A binder for this site, on a growth inhibitor protein from the Bacteroidota/Chlorobiota group, faces a problem of mixed chemistry. Hydrophobic side chains lie among polar ones on a surface of helices, loops and short stretches of strand, and covering the former risks stripping water from the latter. The binder here is an antibody Fv. Its structures and outcomes alike are computed, so no statement about binding comes from measurement.

The target sequence is: MTNYKFGDVVLVAFPFTNLTKAKKRPALVLLDSKDDDIITCRITSQICNSKYDITISNWTHCGLLSPSWIRLHKIATIQKNKIDKTLGNLTVTDLIFVKQTINKLIIE

The starting antibody is: VH: EVQLQQSGPELVKPGASVKMSCKASGYTNPYYLMHWVKQKPGQGLEWIGYINIKFDTTKYNEKFKGKATLTSDKSSSTAYMELSSLTSEDSAVYYCARQWDDIYWGQGTLVTVSA VL: DIVMTQSPATLSVTPGDRVSLSCRASQSIGSYLHWYRQKSHESPRLLIKYASQSVSGIPSRFSGSGSGSDFTLSINSVEPEDVGVYYCQNDYSYPWTFGSGTKLEIK

Computed backbone of the complex, before any changes:
Amino acid sequence: MTNYKFGDVVLVAFPFTNLTKAKKRPALVLLDSKDDDIITCRITSQICNSKYDITISNWTHCGLLSPSWIRLHKIATIQKNKIDKTLGNLTVTDLIFVKQTINKLIIE
Amino acid sequence: EVQLQQSGPELVKPGASVKMSCKASGYTNPYYLMHWVKQKPGQGLEWIGYINIKFDTTKYNEKFKGKATLTSDKSSSTAYMELSSLTSEDSAVYYCARQWDDIYWGQGTLVTVSA
Amino acid sequence: DIVMTQSPATLSVTPGDRVSLSCRASQSIGSYLHWYRQKSHESPRLLIKYASQSVSGIPSRFSGSGSGSDFTLSINSVEPEDVGVYYCQNDYSYPWTFGSGTKLEIK
Repeated sequence: MTNYKFGDVVLVAFPFTNLTKAKKRPALVLLDSKDDDIITCRITSQICNSKYDITISNWTHCGLLSPSWIRLHKIATIQKNKIDKTLGNLTVTDLIFVKQTINKLIIE
Repeated sequence: EVQLQQSGPELVKPGASVKMSCKASGYTNPYYLMHWVKQKPGQGLEWIGYINIKFDTTKYNEKFKGKATLTSDKSSSTAYMELSSLTSEDSAVYYCARQWDDIYWGQGTLVTVSA
Repeated sequence: DIVMTQSPATLSVTPGDRVSLSCRASQSIGSYLHWYRQKSHESPRLLIKYASQSVSGIPSRFSGSGSGSDFTLSINSVEPEDVGVYYCQNDYSYPWTFGSGTKLEIK
């Protein structure tokens, strides 16, 4: 059983596309509770500017192919068998902004 | 291009405090950390801490807790560091360094503590 | 704290030489390592980020390699302007820690 950690960037098959094709998207791992599931939030290459969106500083370090954003309010529990592969990790700087934005989101 | 302008050199007496500044200009996004680094003459580099300008939050090297205080003024894009209870061991060049994607360094502020 | 060990302490070279500078971390830091050059009376300048990534405005003769705990900065043809002290830096965890430096001299 593969374990993931906070800050991992993974490629996930999302079933909300039509039945004839699955769409794979990057996601940020927020938590692996060591069961069959992980908690993630969405990563997109579409420009986003809400107070819950974070610009990824070094998307190449994360294994991403283009400038990308983390959508912290787009949280989902994903089964581990939906994870295609690990793409990379966020930088320490990006992790600081993720943590501090989550704090603002939950607390105020 | 990002530029960091630090305040000028300080000559101070033991036991005093000094507050120095680091102003960011040029192309700057709101998602960066301002780090502070000490370098004694002819010696290596020692990290003091950072301030997150956006959230006004700090992290300190344990060695500098109680010695250094990091603050910022978001409206002027300026970070500050205050050093208290100065001794000769505090004589050094102090750099600010802005980190987001790349890391850009200021020119340094020389602090000389002299009896 | 993660200890960064650099070698050699001093390196004397002739312009045009290919040189390699070594940095070892006391534990695995993945690729969270940066290289700097500090010229006399100047601030450090970032040369290589995240072990091997290029930095805008830095000559292509500078390259980095390694991951985990062993890292190398290479200069494929040293120029006189490359005189200075080279530092590696841990960015895996806080505190930031720096090596003691490698002094590059031109003879």

Numbering is sequential along each chain. Antibody residues carry the label VH or VL, and unlabelled residues belong to the target. At the outset, VH faces the helix bearing Thr93, Ile96, Phe97 and Gln100 and extends CDR-H3 toward Thr55 and Ser57, while VL covers Asn58, His61, Thr91 and Val92. Each round modifies the current lead, the best design so far, and is judged against it.

The first round makes the replacement VL Asp91Glu in CDR-L3, and the modelled interface improves. The aspartate only grazes Val92, whereas the glutamate brushes both Val92 and Thr93. An extra methylene may let the same charge sit more comfortably, although such faint contacts explain little. This variant becomes the current lead.

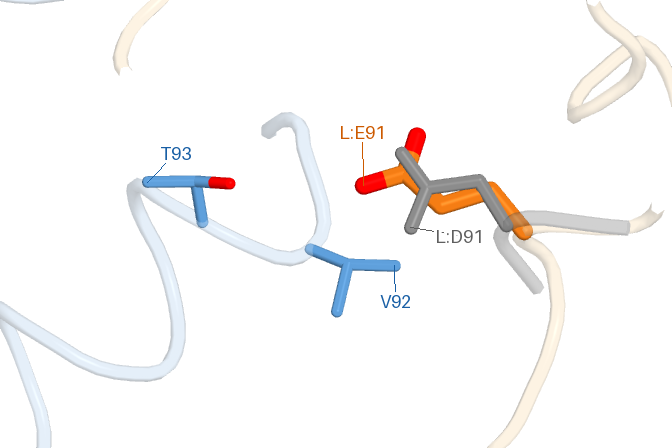
VL Asp91Glu is shown near Val92 and Thr93, with the old side chain in gray, the new one in orange and target residues in blue. Each close-up shows one of several predicted models, with close polar atoms joined by dashes; the discussion ignores those that don't recur across predictions.

VL Tyr32Glu, in CDR-L1, is predicted to weaken binding. The tyrosine lies against His61 and Val92 and hydrogen-bonds to His61 and the Leu90 backbone. With glutamate, the antibody adopts a different pose, in which this residue touches and hydrogen-bonds to Asn3 instead. The phenol's combination of a flat surface and a hydrogen-bond donor probably helps fix the original orientation, and it is retained.

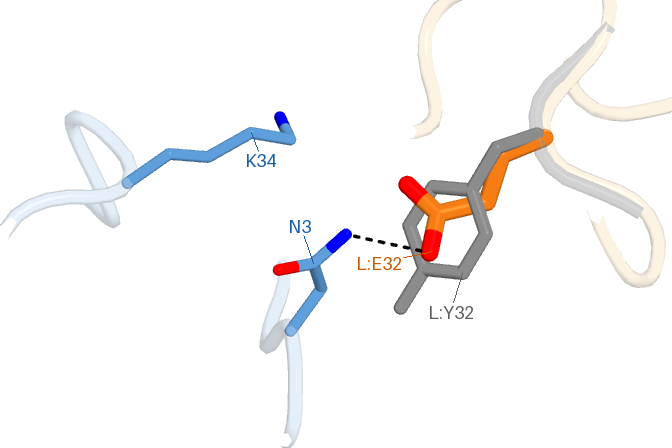
VL Tyr32Glu is shown with Asn3 and Lys34, the earlier binder superimposed on the new pose.

With VH Asp101Tyr in CDR-H3, the modelled interface deteriorates sharply. The aspartate contacts Ser57 and Asn58 and hydrogen-bonds to the latter, while the tyrosine keeps only Ser57. Elsewhere, VH Trp100 gains contact with Thr93 and Phe97, and VL Tyr32 bonds to Asn89, but these additions do not compensate. A compact hydrogen-bond acceptor appears to suit this polar loop better than a bulky ring, and the aspartate stays.

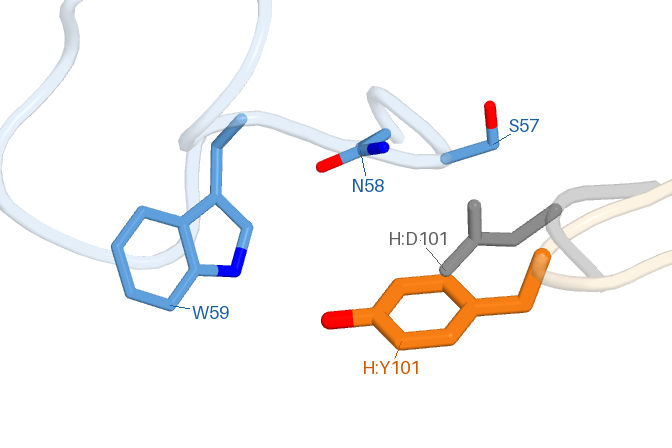
VH Asp101Tyr is shown beside Ser57, Asn58 and Trp59.

Pairing VH Phe55Tyr in CDR-H2 with VL Tyr50Phe in CDR-L2 is predicted to diminish binding. The VH ring still rests on Phe97, Gln100 and Lys104, and its added hydroxyl bonds to Thr101. The VL ring loses its hydroxyl but keeps Asn58, His61 and Thr91. These contacts do not account for the decline, and neither replacement can be singled out. Both are discarded.

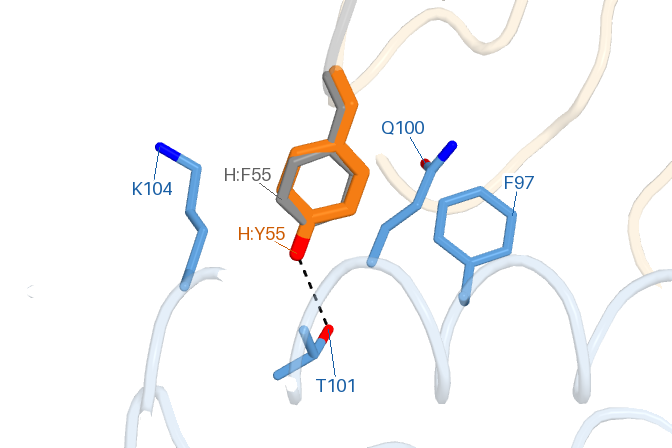
VH Phe55Tyr is shown with Phe97, Gln100, Thr101 and Lys104.

The modelled interface deteriorates under VL Gln53Met, in CDR-L2. Glutamine hydrogen-bonds to Asn58 and touches Thr60. Methionine lies against Thr60 and His61 without that bond, and VL Tyr50 also loses contact with Asn58. The thioether seems a poor substitute for an amide beside this asparagine, so the current lead is unchanged.

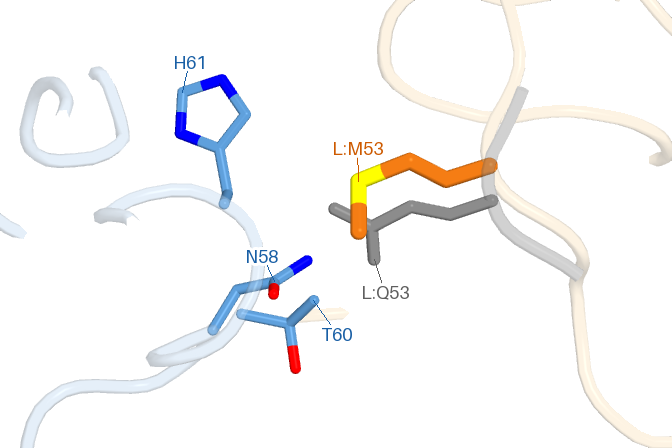
VL Gln53Met is shown next to Asn58, Thr60 and His61.

VH Tyr50Leu, in CDR-H2, is predicted to weaken binding greatly. The tyrosine sits against Ile96, but the leucine variant cannot be placed reliably on the target, leaving its contacts unknown. Hydrophobicity alone is apparently insufficient here, and the ring's reach or shape may be needed. The tyrosine remains.

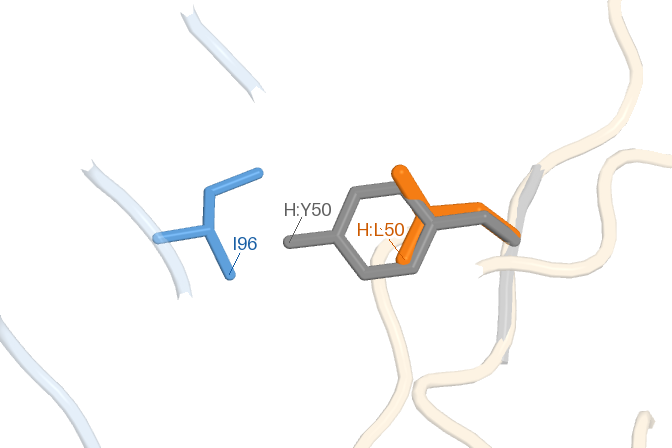
VH Tyr50Leu is shown near Ile96, with the variant superimposed on the earlier design's pose.

When VH Tyr50Lys is combined with VH Phe55Asn, the modelled interface deteriorates severely. Again no dependable binding orientation emerges. The pair removes one ring from Ile96 and another from Phe97, Gln100 and Lys104, putting polar groups in their place. Lost nonpolar coverage is a plausible cause, though the share of each replacement is unknown, and neither is kept.

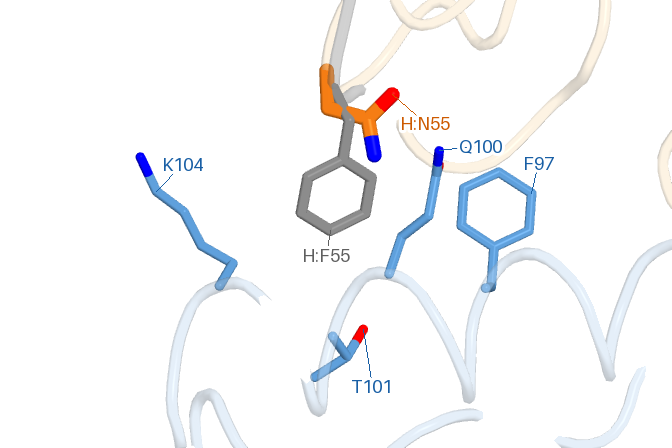
VH Phe55Asn is shown with Phe97, Gln100, Thr101 and Lys104, the variant overlaid on the earlier design's pose.

VH Thr57Asp in CDR-H2, together with VL Ser31Gly in CDR-L1, is predicted to diminish binding substantially. Aspartate preserves the threonine's hydrogen bond to Gln100, but the bond from VH Asn52 to that glutamine disappears. Glycine gives up the serine's faint touch on His61. The new charge may disturb the surroundings of Gln100, or glycine may loosen its loop. The two effects cannot be separated, and the pair is dropped.

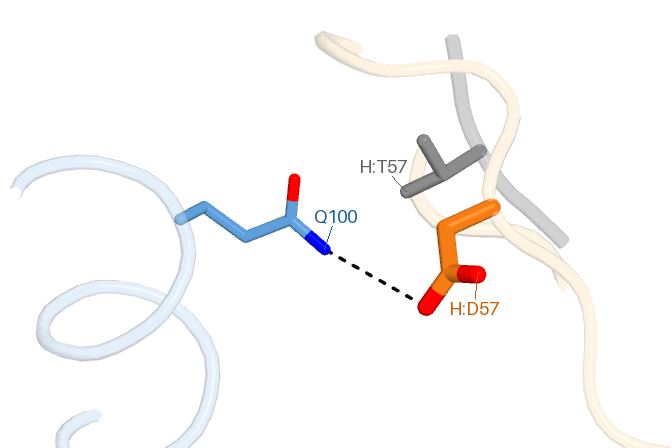
VH Thr57Asp is shown facing Gln100.

VH Thr57Leu, tried alone, is predicted to weaken binding. Leucine exchanges the hydrogen bond to Gln100 for packing against Gln100 and Lys104, while VH Phe55 slips off Phe97. Nonpolar contact with these polar residues seems not to repay the lost bond, and threonine is retained.

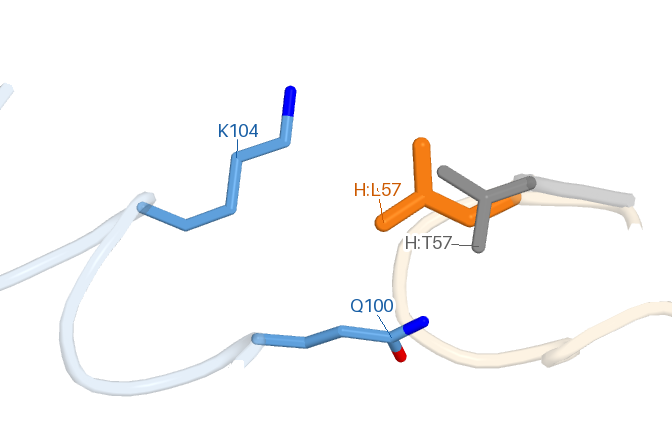
VH Thr57Leu is shown alongside Gln100 and Lys104.

After VH Trp100Glu in CDR-H3, the modelled interface deteriorates markedly. The tryptophan covers Thr55 and Ser57, and its backbone hydrogen-bonds to Ser57. The glutamate variant has no trustworthy placement. Since glutamate could in principle make the same backbone bond, the likelier problem is the exchange of a broad indole for a flexible, charged side chain. The current lead stands.

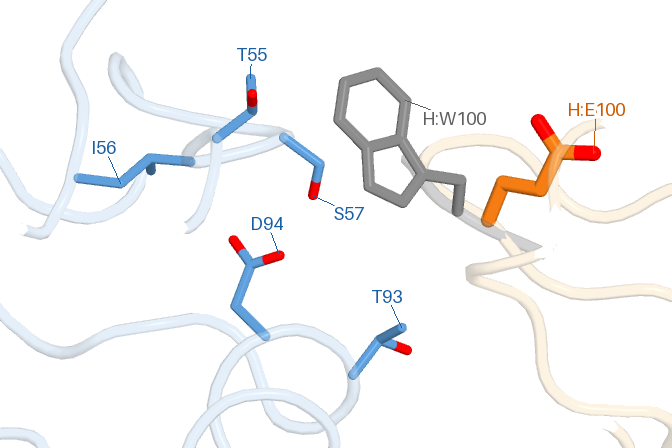
VH Trp100Glu is shown among Thr55, Ile56, Ser57, Thr93 and Asp94.

The combination of VL Tyr50Gln and VL Glu91Gln is predicted to diminish binding greatly. In the current lead, the tyrosine spans Asn58, His61 and Thr91, and the glutamate lightly meets Val92 and Thr93. Where the variant would sit is uncertain. Loss of the ring is a reasonable suspect, given its wider contacts, but loss of the charge could also matter. Neither replacement is adopted.

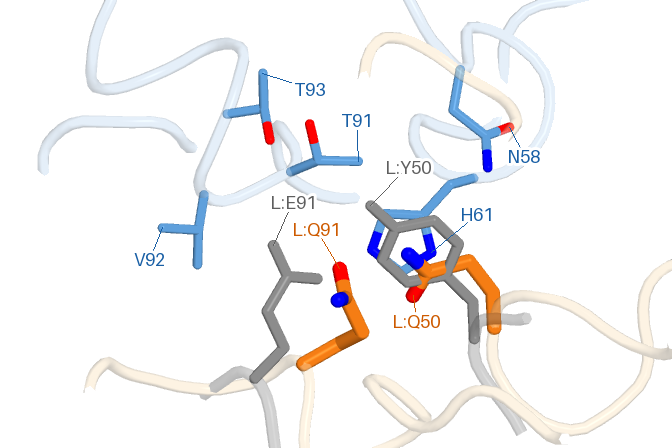
VL Tyr50Gln and VL Glu91Gln are shown with Asn58, His61, Thr91, Val92 and Thr93.

With VH Thr57Phe, the modelled interface deteriorates. The ring leans on Gln100 and Asn103 but lacks the threonine's hydrogen bond. Its surroundings rearrange: VH Asn52 packs against Gln100, VH Phe55 against Leu105 and VH Gln99 against Thr93, while VH Leu33 leaves Thr93 and both VH Asn52 and VH Phe55 leave Phe97. Taken with the leucine and aspartate variants, this suggests a preference for a small, neutral hydrogen-bonding residue, so threonine stays.

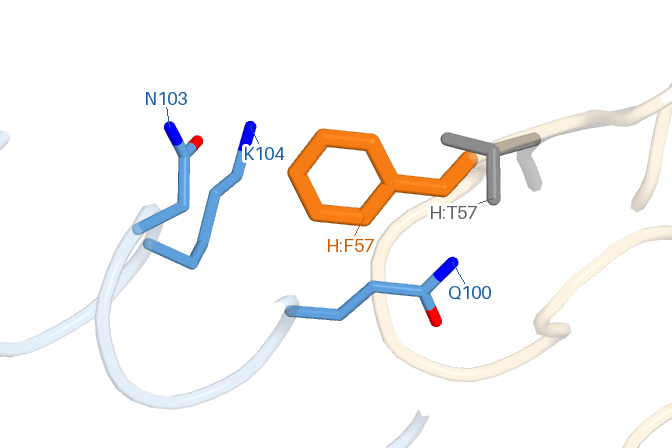
VH Thr57Phe is shown with Gln100, Asn103 and Lys104.

VH Tyr31Leu in CDR-H1 and VH Asn52Leu in CDR-H2 are together predicted to boost binding. VH Leu31 keeps the tyrosine's contact with Phe97 and adds Ile54. VH Leu52 also stays on Phe97 and packs against Gln100 in place of the asparagine's hydrogen bond. Meanwhile, VH Trp100 reaches Phe97, VH Gln99 settles against Thr93, and VH Phe55 trades Phe97 for Leu105. A more hydrophobic enclosure of Phe97 plausibly outweighs the lost bond, although the credit belongs to the pair. Both enter the current lead.

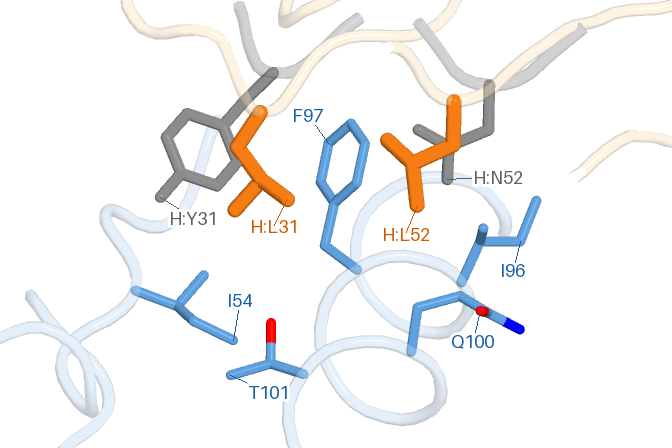
VH Tyr31Leu and VH Asn52Leu are shown with Ile54, Ile96, Phe97, Gln100 and Thr101.

VL Tyr92Lys and VL Tyr94Phe, both in CDR-L3, are jointly predicted to strengthen binding. The lysine, like the tyrosine before it, only skims the target's Val92. VL Phe94 keeps the tyrosine's contact with Ile96 and also packs against Val92. A ring without a hydroxyl may fit these two aliphatic residues better, but a contribution from the lysine cannot be excluded. Both are carried forward.

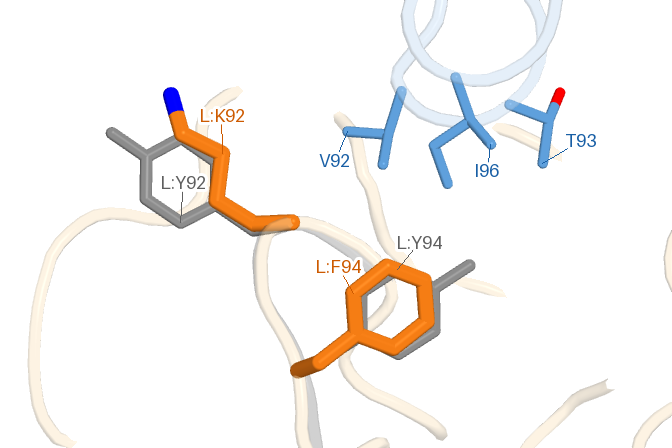
VL Tyr92Lys and VL Tyr94Phe are shown near Val92, Thr93 and Ile96.

Under VH Tyr50Pro in CDR-H2 and VH Gln99Arg in CDR-H3, the modelled interface deteriorates considerably. Proline loses the tyrosine's hold on Ile96 and makes no lasting target contact, while arginine meets Thr93 as glutamine did. The pose shifts, parting VH Leu31 from Ile54 and VH Phe55 from Thr101 and Leu105. The result is consistent with a need for the ring at VH position 50, although proline's backbone constraint or arginine's bulk and charge may contribute. The pair is set aside.

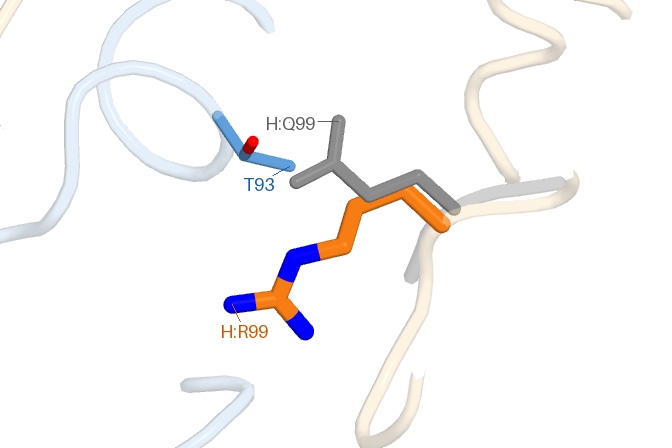
VH Gln99Arg is shown beside Thr93.

The best design overall therefore combines VH Tyr31Leu and VH Asn52Leu with VL Asp91Glu, VL Tyr92Lys and VL Tyr94Phe. It is predicted to bind much more strongly than the starting antibody, and its interface is modelled with confidence.

Its sequence is: VH: EVQLQQSGPELVKPGASVKMSCKASGYTNPLYLMHWVKQKPGQGLEWIGYILIKFDTTKYNEKFKGKATLTSDKSSSTAYMELSSLTSEDSAVYYCARQWDDIYWGQGTLVTVSA VL: DIVMTQSPATLSVTPGDRVSLSCRASQSIGSYLHWYRQKSHESPRLLIKYASQSVSGIPSRFSGSGSGSDFTLSINSVEPEDVGVYYCQNEKSFPWTFGSGTKLEIK

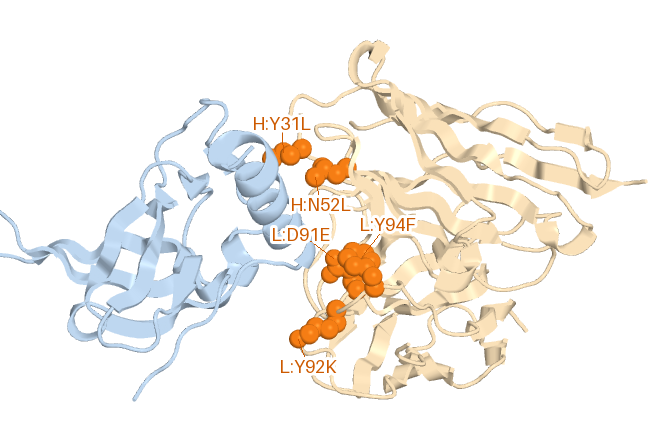
The final complex is shown with the target in pale blue, the antibody in pale orange and side chains that differ from the start as orange spheres.

Against this target, the predictions favor nonpolar coverage of Val92, Ile96 and Phe97, bordered by well-placed hydrogen bonds. Leucines at VH positions 31, 33 and 52 gather around Phe97, and the rings of VH Tyr50 and VL Phe94 cover Ile96. Aromatic side chains also carry the interface at VH Trp100, VH Phe55, VL Tyr32 and VL Tyr50, though the evidence for VH Phe55 and VL Tyr50 comes only from paired replacements. The polar border is best served by VH Thr57 facing Gln100 and by VH Asp101 and VL Gln53 facing Asn58, with glutamate preferred to aspartate at VL position 91. The predictions argue against exchanging the supporting rings for smaller or charged residues, and against putting bulky or hydrophobic side chains at those three hydrogen-bonding positions, even where doing so creates new contacts.